# Reshaping an antibody against a GFA family protein

The target, a GFA family protein or possibly one domain of it: MTTGTAGAQAPGKHEGAFPCGGCLCSGVRWRVRGALADVVACHCGQCHKTSGHFAAMTHAPLARFDLVEQASLAWYRSSPTVSRGFCRTCGGNLFWREDGADSIYITAGSIDGPSGLTTVAHIFCDVKGDYYDLPTDMPLYPEDL

The starting antibody Fv, heavy and light variable domains: VH: EVQLVQSGAEVKKPGESLKISCKGSGYTFTAYYIHWVRQAPGQRLEWMGSILPRTGRTAYNQKFKDRFVFSLDTSVSTAYLQISSLKAEDTAVYYCARSKKEALEYWGQGTTVTVSS VL: DIQMTQSPSSVSASVGDRVTITCSASQGINNYLNWYQQKPGKAPKLLIYHASTLQSGVPSRFSGSGSGTDFTLTISSLQPEDFATYYCQYFDQGIGTFGGGTKLEIK

Predicted starting complex, target first:
Amino acid sequence: MTTGTAGAQAPGKHEGAFPCGGCLCSGVRWRVRGALADVVACHCGQCHKTSGHFAAMTHAPLARFDLVEQASLAWYRSSPTVSRGFCRTCGGNLFWREDGADSIYITAGSIDGPSGLTTVAHIFCDVKGDYYDLPTDMPLYPEDL
Amino acid sequence: EVQLVQSGAEVKKPGESLKISCKGSGYTFTAYYIHWVRQAPGQRLEWMGSILPRTGRTAYNQKFKDRFVFSLDTSVSTAYLQISSLKAEDTAVYYCARSKKEALEYWGQGTTVTVSS
Amino acid sequence: DIQMTQSPSSVSASVGDRVTITCSASQGINNYLNWYQQKPGKAPKLLIYHASTLQSGVPSRFSGSGSGTDFTLTISSLQPEDFATYYCQYFDQGIGTFGGGTKLEIK
């Protein structure tokens, strides 16, 4: 097995192991055949409402993304171009996808076990909630990357 | 002081193309989306889409995917809207706007485009 | 698709009247509902953002309220300079949807 993906991919991937995860009840299970991107924390209003806090997201190419189990997967169209995937049984927030994109965003908290990932940026910081502070030692963007 | 200044009015014939400019000043141009909004005569405002100057990433309203192209020249803090194969129904005022806190706080003055045979 | 429906499409009122304009979303939305004023021949001007927050420099006679699917712009005492068209807009992550507008005529 090779980990040929470059860039913000998780360092130290074990040979033969693919990142996987899911919701609390396992009614939705996913797997990525390759590395995940490093994490971006999004503080936009939709991420607040769907996650109950900001949303920490990794991403991967759709071509390497598998839904291993999807019995309880539901999609909510949150904008003209964006759908958000969640578990209808346990409420787990899992996916964000833009129409026509060749990648999918996955909540970092849905990853099983140690991820090897790092949060590398915070976005939409000009609308963050008022009850928490941001780190001072990494990029903070008022809007998107 | 944040300002967006658009290029002047255009009168065109069907089938022609045009390019509207929107120059931003008084802020870090690369940090905020530029939005394009259309208003046909007597009609509602229509969000056409956006572009992020730092990356060139675009999002288009589905209605405007085919003949409308957003672009940038960040060296002069300018966003562009290009419209090809103009139709009479493209007659409208075109605004650029910059978001702040998920609202369109800053607007250009508008560019009036008239397409007539 | 989230659609924004404004009502009324037009209203005629006298100086000093209380005017209420409503905006309904086709599904529940967060509070990123904005209100704009547009005078003839001019660009829109932001009045209220995040449903109820008054933009700096906007007179206190303007107020916004609502949540979920139903939102309201209120002008508590109409002034002659308030002749304009008013638009609501849902706007999140750089994606916006405008309502159809409400034309406010004085008298």
């Amino acid at each position: 097995m090779t980990t040929g993906t470059a860039g913000a991919q998780a360092p130290g991937k074990h040979e033969g192991a693919f990142p996987c995860g899911g919701c609390l009840c396992s009614g939705v299970r996913w797997r990525v055949r390759g590395a995940l991107a490093d994490v971006v924390a999004c503080h936009c209003g939709q991420c607040h409402k769907t996650s109950g806090h900001f949303a920490a997201m990794t991403h991967a190419p759709l071509a390497r993304f598998d839904l291993v189990e999807q019995a309880s997967l539901a999609w909510y169209r949150s904008s003209p171009t964006v759908s958000r995937g969640f578990c209808r049984t346990c409420g787990g927030n899992l996916f964000w996808r833009e129409d026509g994109a060749d990648s999918i965003y996955i909540t970092a908290g849905s990853i099983d076990g140690p991820s090897g990932l790092t949060t590398v940026a915070h976005i939409f910081c000009d609308v963050k909630g008022d009850y928490y502070d941001l780190p001072t030692d990494m990029p903070l963007y008022p809007e998107d990357l | 002081e944040v300002q967006l200044v658009q290029s002047g009015a255009e009168v065109k014939k069907p089938g022609e193309s045009l390019k509207i400019s929107c120059k931003g000043s008084g802020y870090t141009f690369t940090a905020y989306y530029i939005h394009w909004v259309r208003q046909a005569p007597g009609q509602r405002l229509e969000w056409m889409g956006s572009i992020l100057p730092r990356t060139g990433r675009t999002a288009y309203n589905q209605k405007f995917k085919d003949r409308f192209v957003f672009s940038l020249d960040t060296s002069v803090s300018t966003a562009y809207l290009q419209i090809s194969s103009l139709k009479a129904e493209d007659t409208a005022v075109y605004y650029c706007a910059r978001s702040k806190k998920e609202a369109l706080e800053y607007w250009g003055q508008g560019t009036t485009v008239t397409v007539s045979s | 698709d989230i659609q924004m429906t404004q009502s009324p499409s037009s209203v005629s009122a006298s100086v000093g009247d209380r005017v209420t304009i409503t905006c309904s979303a086709s599904q529940g939305i967060n509070n990123y509902l904005n209100w704009y004023q547009q005078k003839p021949g001019k660009a829109p001007k932001l009045l209220i953002y995040h449903a109820s927050t008054l933009q700096s420099g906007v007179p206190s006679r303007f107020s916004g309220s609502g949540s979920g699917t139903d939102f309201t712009l209120t002008i508590s005492s109409l002034q002659p300079e308030d002749f304009a068209t008013y638009y609501c807009q849902y706007f999140d992550q750089g994606i916006g949807t405008f309502g159809g507008g409400t034309k406010l005529e004085i008298k």

Residues are numbered sequentially along each chain, without a standard antibody scheme. Every structure here is computed, and every gain or loss is a prediction, with nothing measured.

The site is mostly loops. The heavy chain meets the end of the target sequence, Tyr141 to Leu145, which includes the acidic pair Glu143 and Asp144. Its CDR-H3 also reaches the target's Phe124, Asp126 and Val127. The light chain faces the target's Cys44 and a helical patch containing Gly45, Gln46 and Lys49.

Each mutant is built on the baseline, the best design so far, and compared with it.

## Heavy-chain Leu52→Ile and Ser99→Trp

This pair brings a large predicted loss, and the mutant cannot be placed reliably on the target. In the baseline, Leu52 of CDR-H2 rests against the target's Asp144, while Ser99 of CDR-H3 hydrogen-bonds to its Glu143. Tryptophan may be too bulky to replace that small hydroxyl, though isoleucine's different branching could also matter. Neither change is kept.

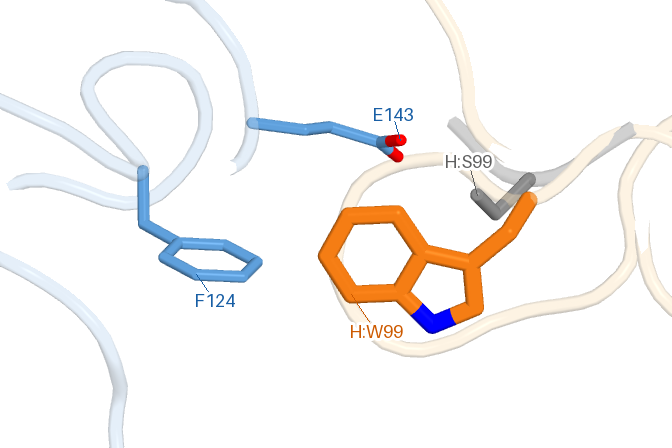
Heavy-chain Ser99→Trp laid onto the baseline pose near the target's Phe124 and Glu143, with the old side chain in gray, the new one in orange and target residues in blue. These views use one predicted model apiece and draw its polar contacts as dashes; the discussion ignores those that don't recur across predictions.

## Light-chain Asn30→Ile

Isoleucine here gives a predicted gain and enters the baseline. In CDR-L1, asparagine touches the target's Lys49, and isoleucine extends that contact to Gly45. A nonpolar side chain plausibly suits the exposed backbone at glycine and the hydrocarbon stem of lysine. The gain comes even though heavy-chain Glu102 loses touch with the target's Val127.

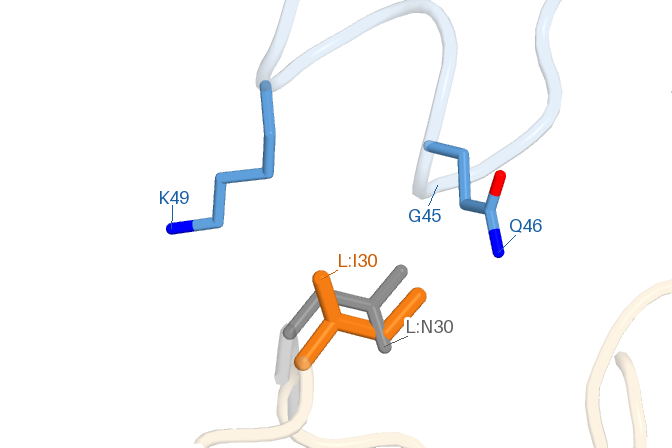
Light-chain Asn30→Ile beside the target's Gly45, Gln46 and Lys49.

## Heavy-chain Arg57→Tyr and Lys101→Arg

Predicted binding falls sharply, leaving no trustworthy pose. Baseline Arg57 forms a salt bridge with the target's Glu98, which tyrosine cannot reproduce. Lys101 lies against the target's Asp126 and bonds to it through its own backbone; arginine preserves the charge but has a broader tip. Either change could be responsible, and both are dropped.

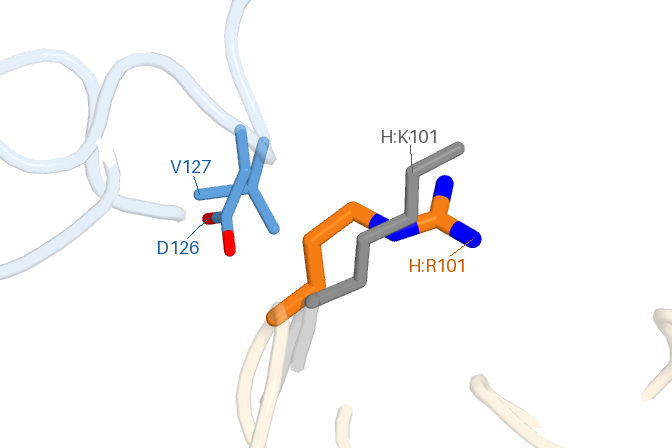
Heavy-chain Lys101→Arg laid onto the baseline pose near the target's Asp126 and Val127.

## Heavy-chain Ala31→Leu, Tyr32→Trp and Tyr33→His

Together these CDR-H1 changes yield a predicted gain, and all three carry forward. Leu31 reaches the target's Tyr141 as well as the Pro142 that alanine touches. Trp32 adds the target's Asp126 to existing contacts with Pro142 and Glu143.

His33 gives up tyrosine's contacts with the target's Asp144, keeping the backbone hydrogen bond to Glu143 and adding one from its side chain. Nearby, heavy-chain Lys101 trades its packing against the target's Asp126 for a hydrogen bond to that residue's backbone. Broader nonpolar coverage and the rearranged bonds could both contribute.

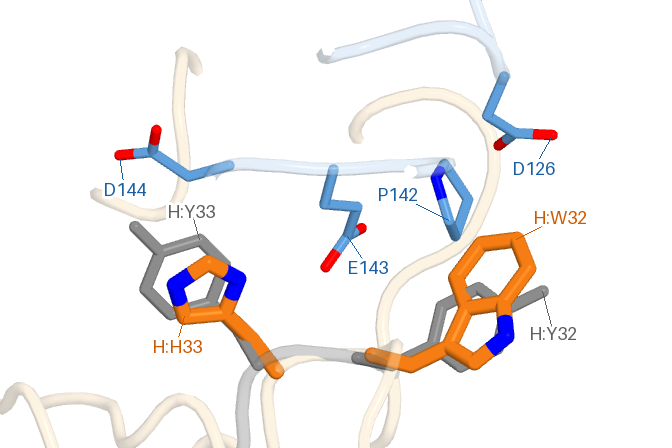
Heavy-chain Tyr32→Trp and Tyr33→His with the target's Asp126, Pro142, Glu143 and Asp144.

## Light-chain Gln93→Trp

The prediction hardly moves, so glutamine stays. Tryptophan preserves this CDR-L3 position's contacts with the target's Cys44 and Phe124 and adds Cys42 and Gln46, while light-chain Asp1 loses contact with the target's Pro80. Touching more of the target does not automatically improve a design.

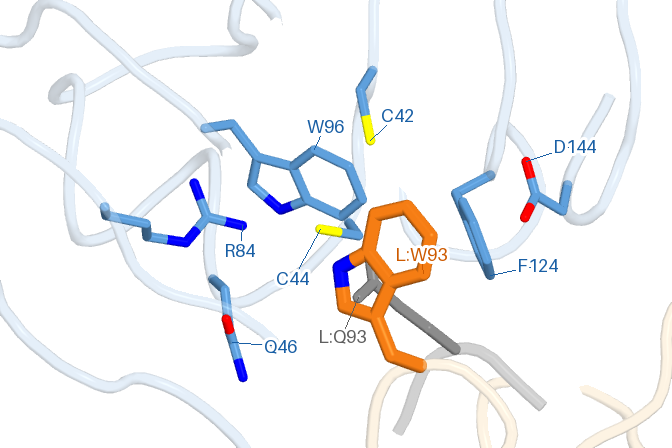
Light-chain Gln93→Trp among the target's Cys42, Cys44, Gln46, Arg84, Trp96, Phe124 and Asp144.

## Heavy-chain Leu31→Trp, Arg54→Ile and Arg57→Tyr

A large predicted loss rules this mutant out, and its position on the target is uncertain. Baseline Leu31 covers the target's Tyr141 and Pro142. Arg54 lies against the target's Tyr141 and Leu145 and bonds to the latter's backbone, while Arg57 now pairs with its Asp144. Removing two positive charges beside an acidic tail may be costly, but tryptophan's bulk is another candidate.

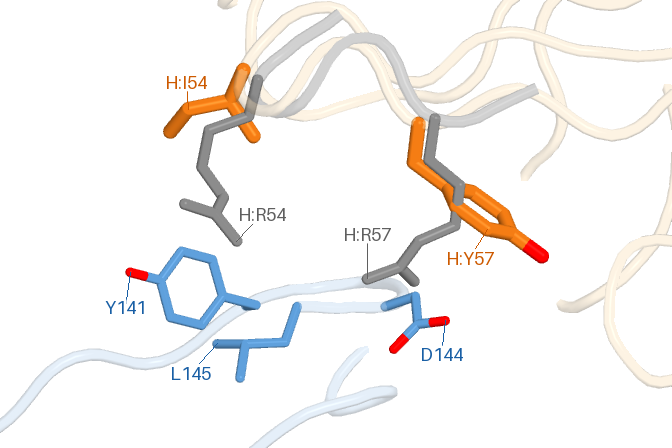
Heavy-chain Arg57→Tyr and Arg54→Ile laid onto the baseline pose near the target's Tyr141, Asp144 and Leu145.

## Heavy-chain Arg54→Lys and light-chain Asp92→Lys

The two lysines produce a steep predicted loss with no dependable pose, and are discarded. Heavy-chain Lys54 preserves the charge, though perhaps not arginine's fit against the target's Tyr141 and Leu145. Light-chain Asp92 accepts a hydrogen bond from the target's Gln46, a role lysine's side chain cannot fill. Their separate effects are unknown.

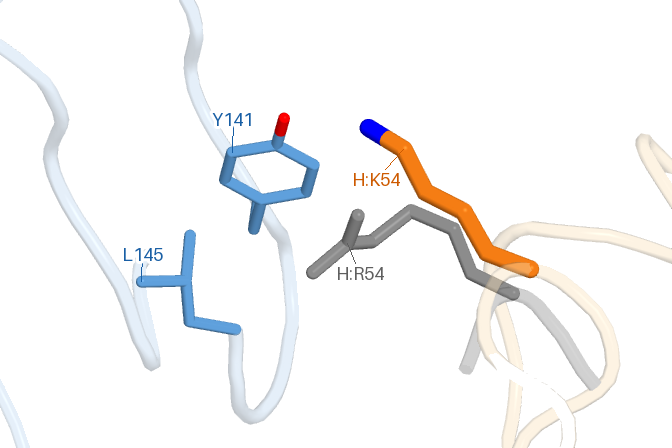
Heavy-chain Arg54→Lys laid onto the baseline pose near the target's Tyr141 and Leu145.

## Heavy-chain Leu52→Glu

This change alone causes a large predicted loss, so leucine remains. Where leucine rests on the target's Asp144, glutamate touches Leu145 instead. Heavy-chain Arg54 loses its packing against that Leu145, and light-chain Gln93 leaves the target's Phe124. New contacts from heavy-chain His33 and Lys101 do not compensate. A likely reason is that a negative charge sits poorly beside the acidic tail.

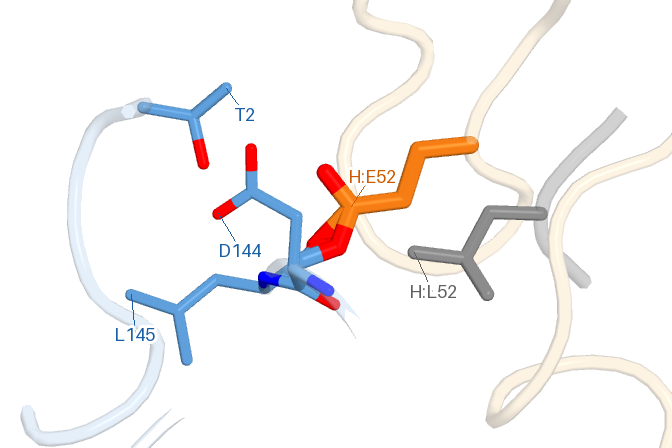
Heavy-chain Leu52→Glu with the target's Thr2, Asp144 and Leu145.

## Light-chain Tyr32→Phe

Removing the hydroxyl leaves predicted binding about level, and the baseline keeps tyrosine. Phenylalanine still lies against the target's Gly45 and Val127 but cannot hydrogen-bond to the Gly45 backbone. That bond appears dispensable while the ring is in place.

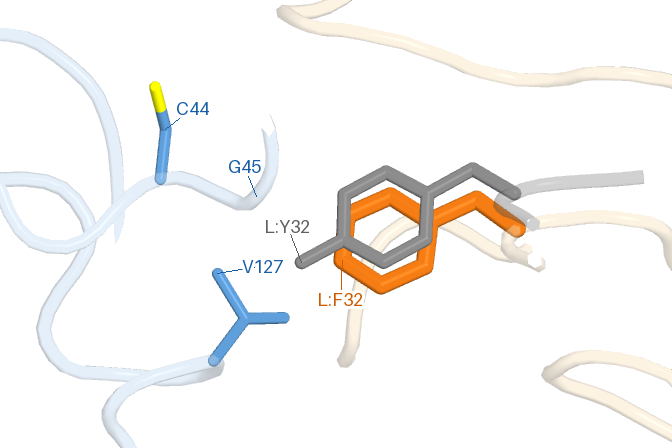
Light-chain Tyr32→Phe beside the target's Cys44, Gly45 and Val127.

## Heavy-chain Trp32→Tyr

Restoring the original tyrosine makes no clear predicted difference, so tryptophan stays. Tyrosine holds the target's Pro142 and Glu143 but misses Asp126. Heavy-chain Lys101 returns to resting against that aspartate, losing the bond to its backbone, and light-chain Gln93 leaves the target's Phe124. The earlier CDR-H1 gain therefore probably owes more to Leu31, His33 or both.

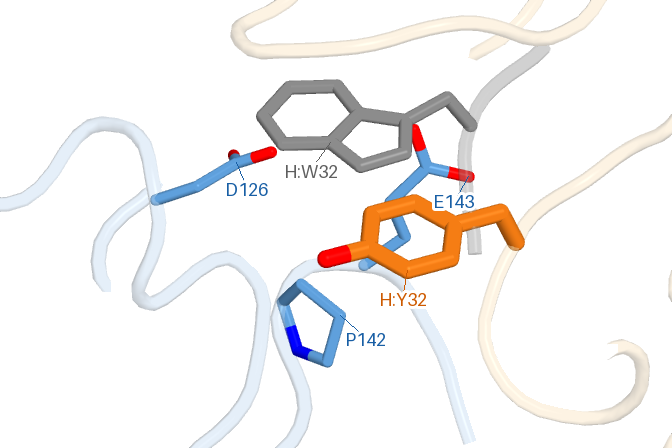
Heavy-chain Trp32→Tyr with the target's Asp126, Pro142 and Glu143.

## Heavy-chain Arg54→Leu and Thr55→Ser

The result is a predicted gain, and both changes join the baseline. Leu54 keeps arginine's contacts with the target's Tyr141 and Leu145 without the hydrogen bond. Ser55, like threonine, only grazes that Leu145, but heavy-chain Leu52 now reaches it too.

A small hydrophobic cluster may explain the gain, though neither change is tested alone. Position 54 evidently need not be positive. Isoleucine there was part of a losing mutant, so its shape or its companion changes may have mattered.

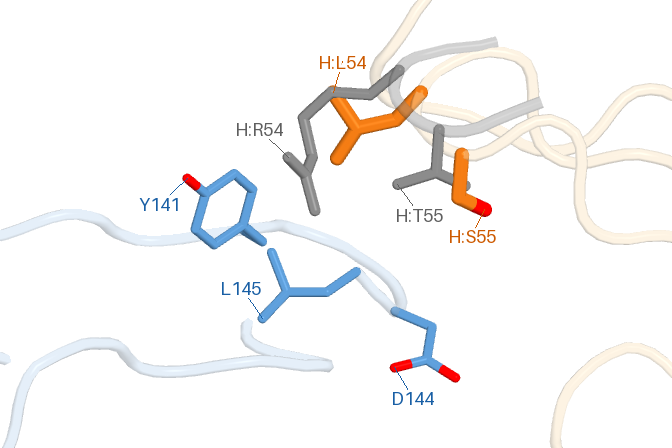
Heavy-chain Arg54→Leu and Thr55→Ser beside the target's Tyr141, Asp144 and Leu145.

## Heavy-chain Leu31→Ile, Ser99→Gln and Lys101→Ser

This trio shows a predicted loss and is set aside. Ile31 retains the target's Pro142 but loses Tyr141. Gln99 still hydrogen-bonds to the target's Glu143, and Ser101 bonds to its Asp126 through both backbone and side chain. Since hydrogen bonding survives, the missing ring contact or the removal of lysine's charge may be the cost.

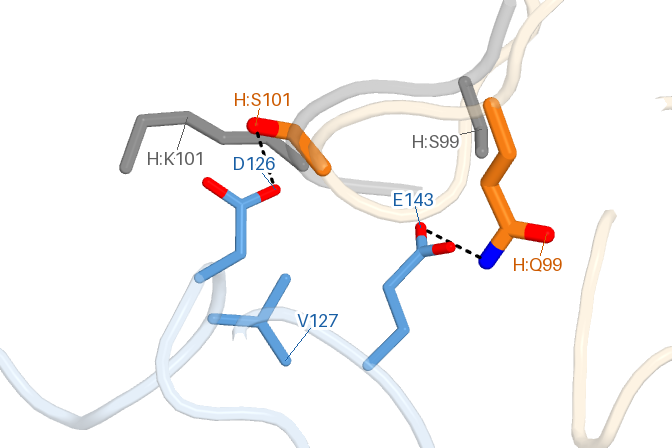
Heavy-chain Lys101→Ser and Ser99→Gln with the target's Asp126, Val127 and Glu143.

## Heavy-chain Leu52→Asp, Leu54→Tyr and Arg57→Leu

Here the predicted loss is large, no convincing pose emerges, and the baseline stands. The changes replace both leucines around the target's Leu145 and remove the salt bridge to its Asp144. Aspartate at 52 echoes the unfavorable glutamate, although any of the three could contribute.

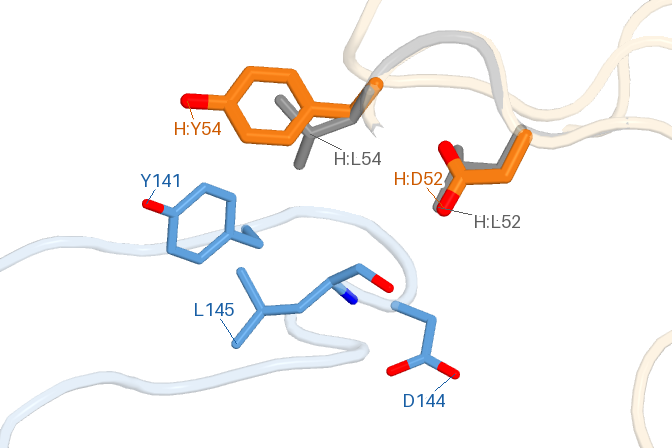
Heavy-chain Leu54→Tyr and Leu52→Asp laid onto the baseline pose near the target's Tyr141, Asp144 and Leu145.

## Heavy-chain Leu31→Thr, Leu52→Phe and Ser99→Asp

These changes register a predicted loss and are not retained. Phe52 preserves leucine's contacts with the target's Asp144 and Leu145, but Thr31 touches its Pro142 without reaching Tyr141. Asp99 replaces a hydrogen bond to the target's Glu143 with a nearby negative charge. Repulsion and reduced coverage are both plausible causes.

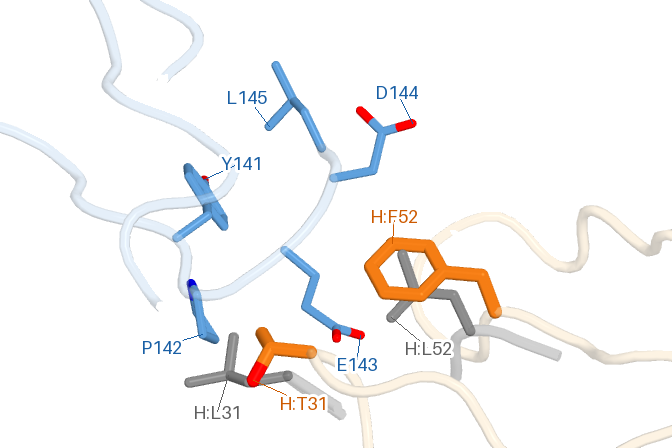
Heavy-chain Leu52→Phe and Leu31→Thr along the target's Tyr141, Pro142, Glu143, Asp144 and Leu145.

## Light-chain Asp92→Glu

The longer acid is predicted to bind about as well, and aspartate stays. Glutamate maintains the contact and hydrogen bond with the target's Gln46 and also bonds to its backbone. Either carboxylate seems adequate, with no evident reward for the extra bond.

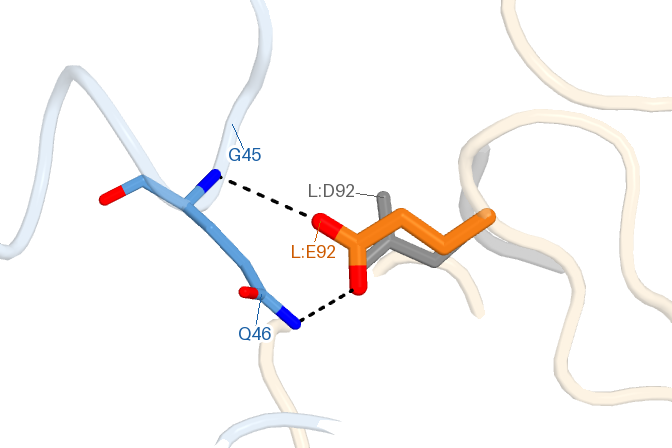
Light-chain Asp92→Glu beside the target's Gly45 and Gln46.

## Heavy-chain Ser55→Phe, Ser99→Gly and Lys101→Arg

A large predicted loss leaves the baseline unchanged. Phe55 settles against the target's Leu145 while heavy-chain Leu54 loses it, suggesting competition for the same surface. Gly99 has no hydroxyl to offer the target's Glu143. Arg101 keeps its own backbone bond to the target's Asp126 but lacks lysine's bond to that residue's backbone. The blame cannot be divided among them.

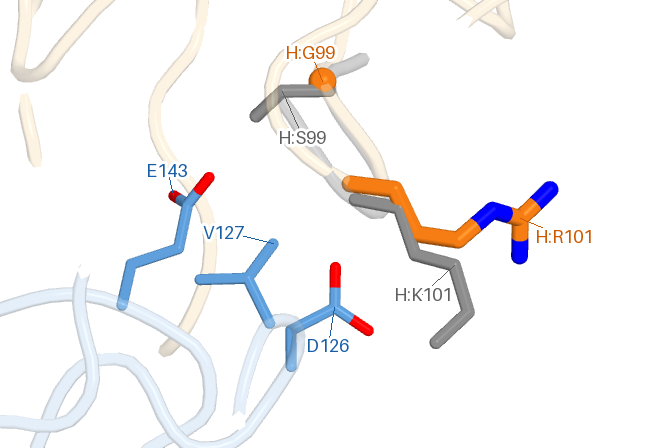
Heavy-chain Lys101→Arg and Ser99→Gly with the target's Asp126, Val127 and Glu143.

## Heavy-chain Leu31→Tyr and Arg57→Lys, light-chain Gln93→Ile

The combination is a predicted tie and is not adopted. Heavy-chain Tyr31 still covers the target's Tyr141 and Pro142, and Lys57 forms a salt bridge with its Glu98 instead of Asp144. Light-chain Ile93 keeps the target's Cys44 and Phe124, while light-chain Ile95 picks up its Pro80. Each position seems to keep its role, though opposing effects could cancel.

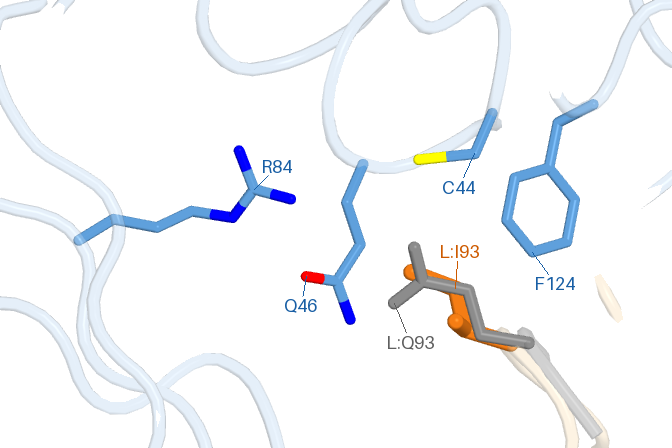
Light-chain Gln93→Ile among the target's Cys44, Gln46, Arg84 and Phe124.

## The resulting design

The best design overall: VH: EVQLVQSGAEVKKPGESLKISCKGSGYTFTLWHIHWVRQAPGQRLEWMGSILPLSGRTAYNQKFKDRFVFSLDTSVSTAYLQISSLKAEDTAVYYCARSKKEALEYWGQGTTVTVSS VL: DIQMTQSPSSVSASVGDRVTITCSASQGIINYLNWYQQKPGKAPKLLIYHASTLQSGVPSRFSGSGSGTDFTLTISSLQPEDFATYYCQYFDQGIGTFGGGTKLEIK

It carries heavy-chain Ala31→Leu, Tyr32→Trp, Tyr33→His, Arg54→Leu and Thr55→Ser, plus light-chain Asn30→Ile. The predicted gain over the start is large, although confidence in the modelled interface is only moderate.

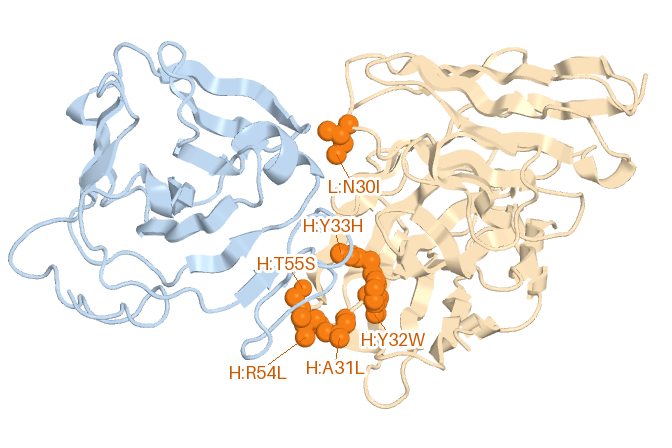
The whole final complex, with the target in pale blue, the binder in pale orange and side chains that differ from the start as orange spheres.

## What this target wants

Along the target's tail, the predictions favor nonpolar coverage: a residue at heavy-chain 31 that reaches both Tyr141 and Pro142, and leucines at heavy-chain 52 and 54 around Leu145. Tyrosine and tryptophan serve similarly at heavy-chain 32.

For the target's acids, they favor heavy-chain His33 and Ser99 as hydrogen-bond donors to Glu143, Lys101 beside Asp126, and a positive side chain at heavy-chain 57 near Asp144 or Glu98. These preferences are less certain, since those positions change only in combinations.

On the light chain, the predictions favor isoleucine at 30 against the target's Gly45 and Lys49. Either tyrosine or phenylalanine works at light-chain 32, either acid at 92 facing the target's Gln46, and position 93 tolerates varied side chains.

The clearest thing to avoid is negative charge at heavy-chain 52. Mutants that replace heavy-chain Ser99 or Lys101, or remove the charge at heavy-chain 57, also consistently show predicted losses, so those features are best preserved.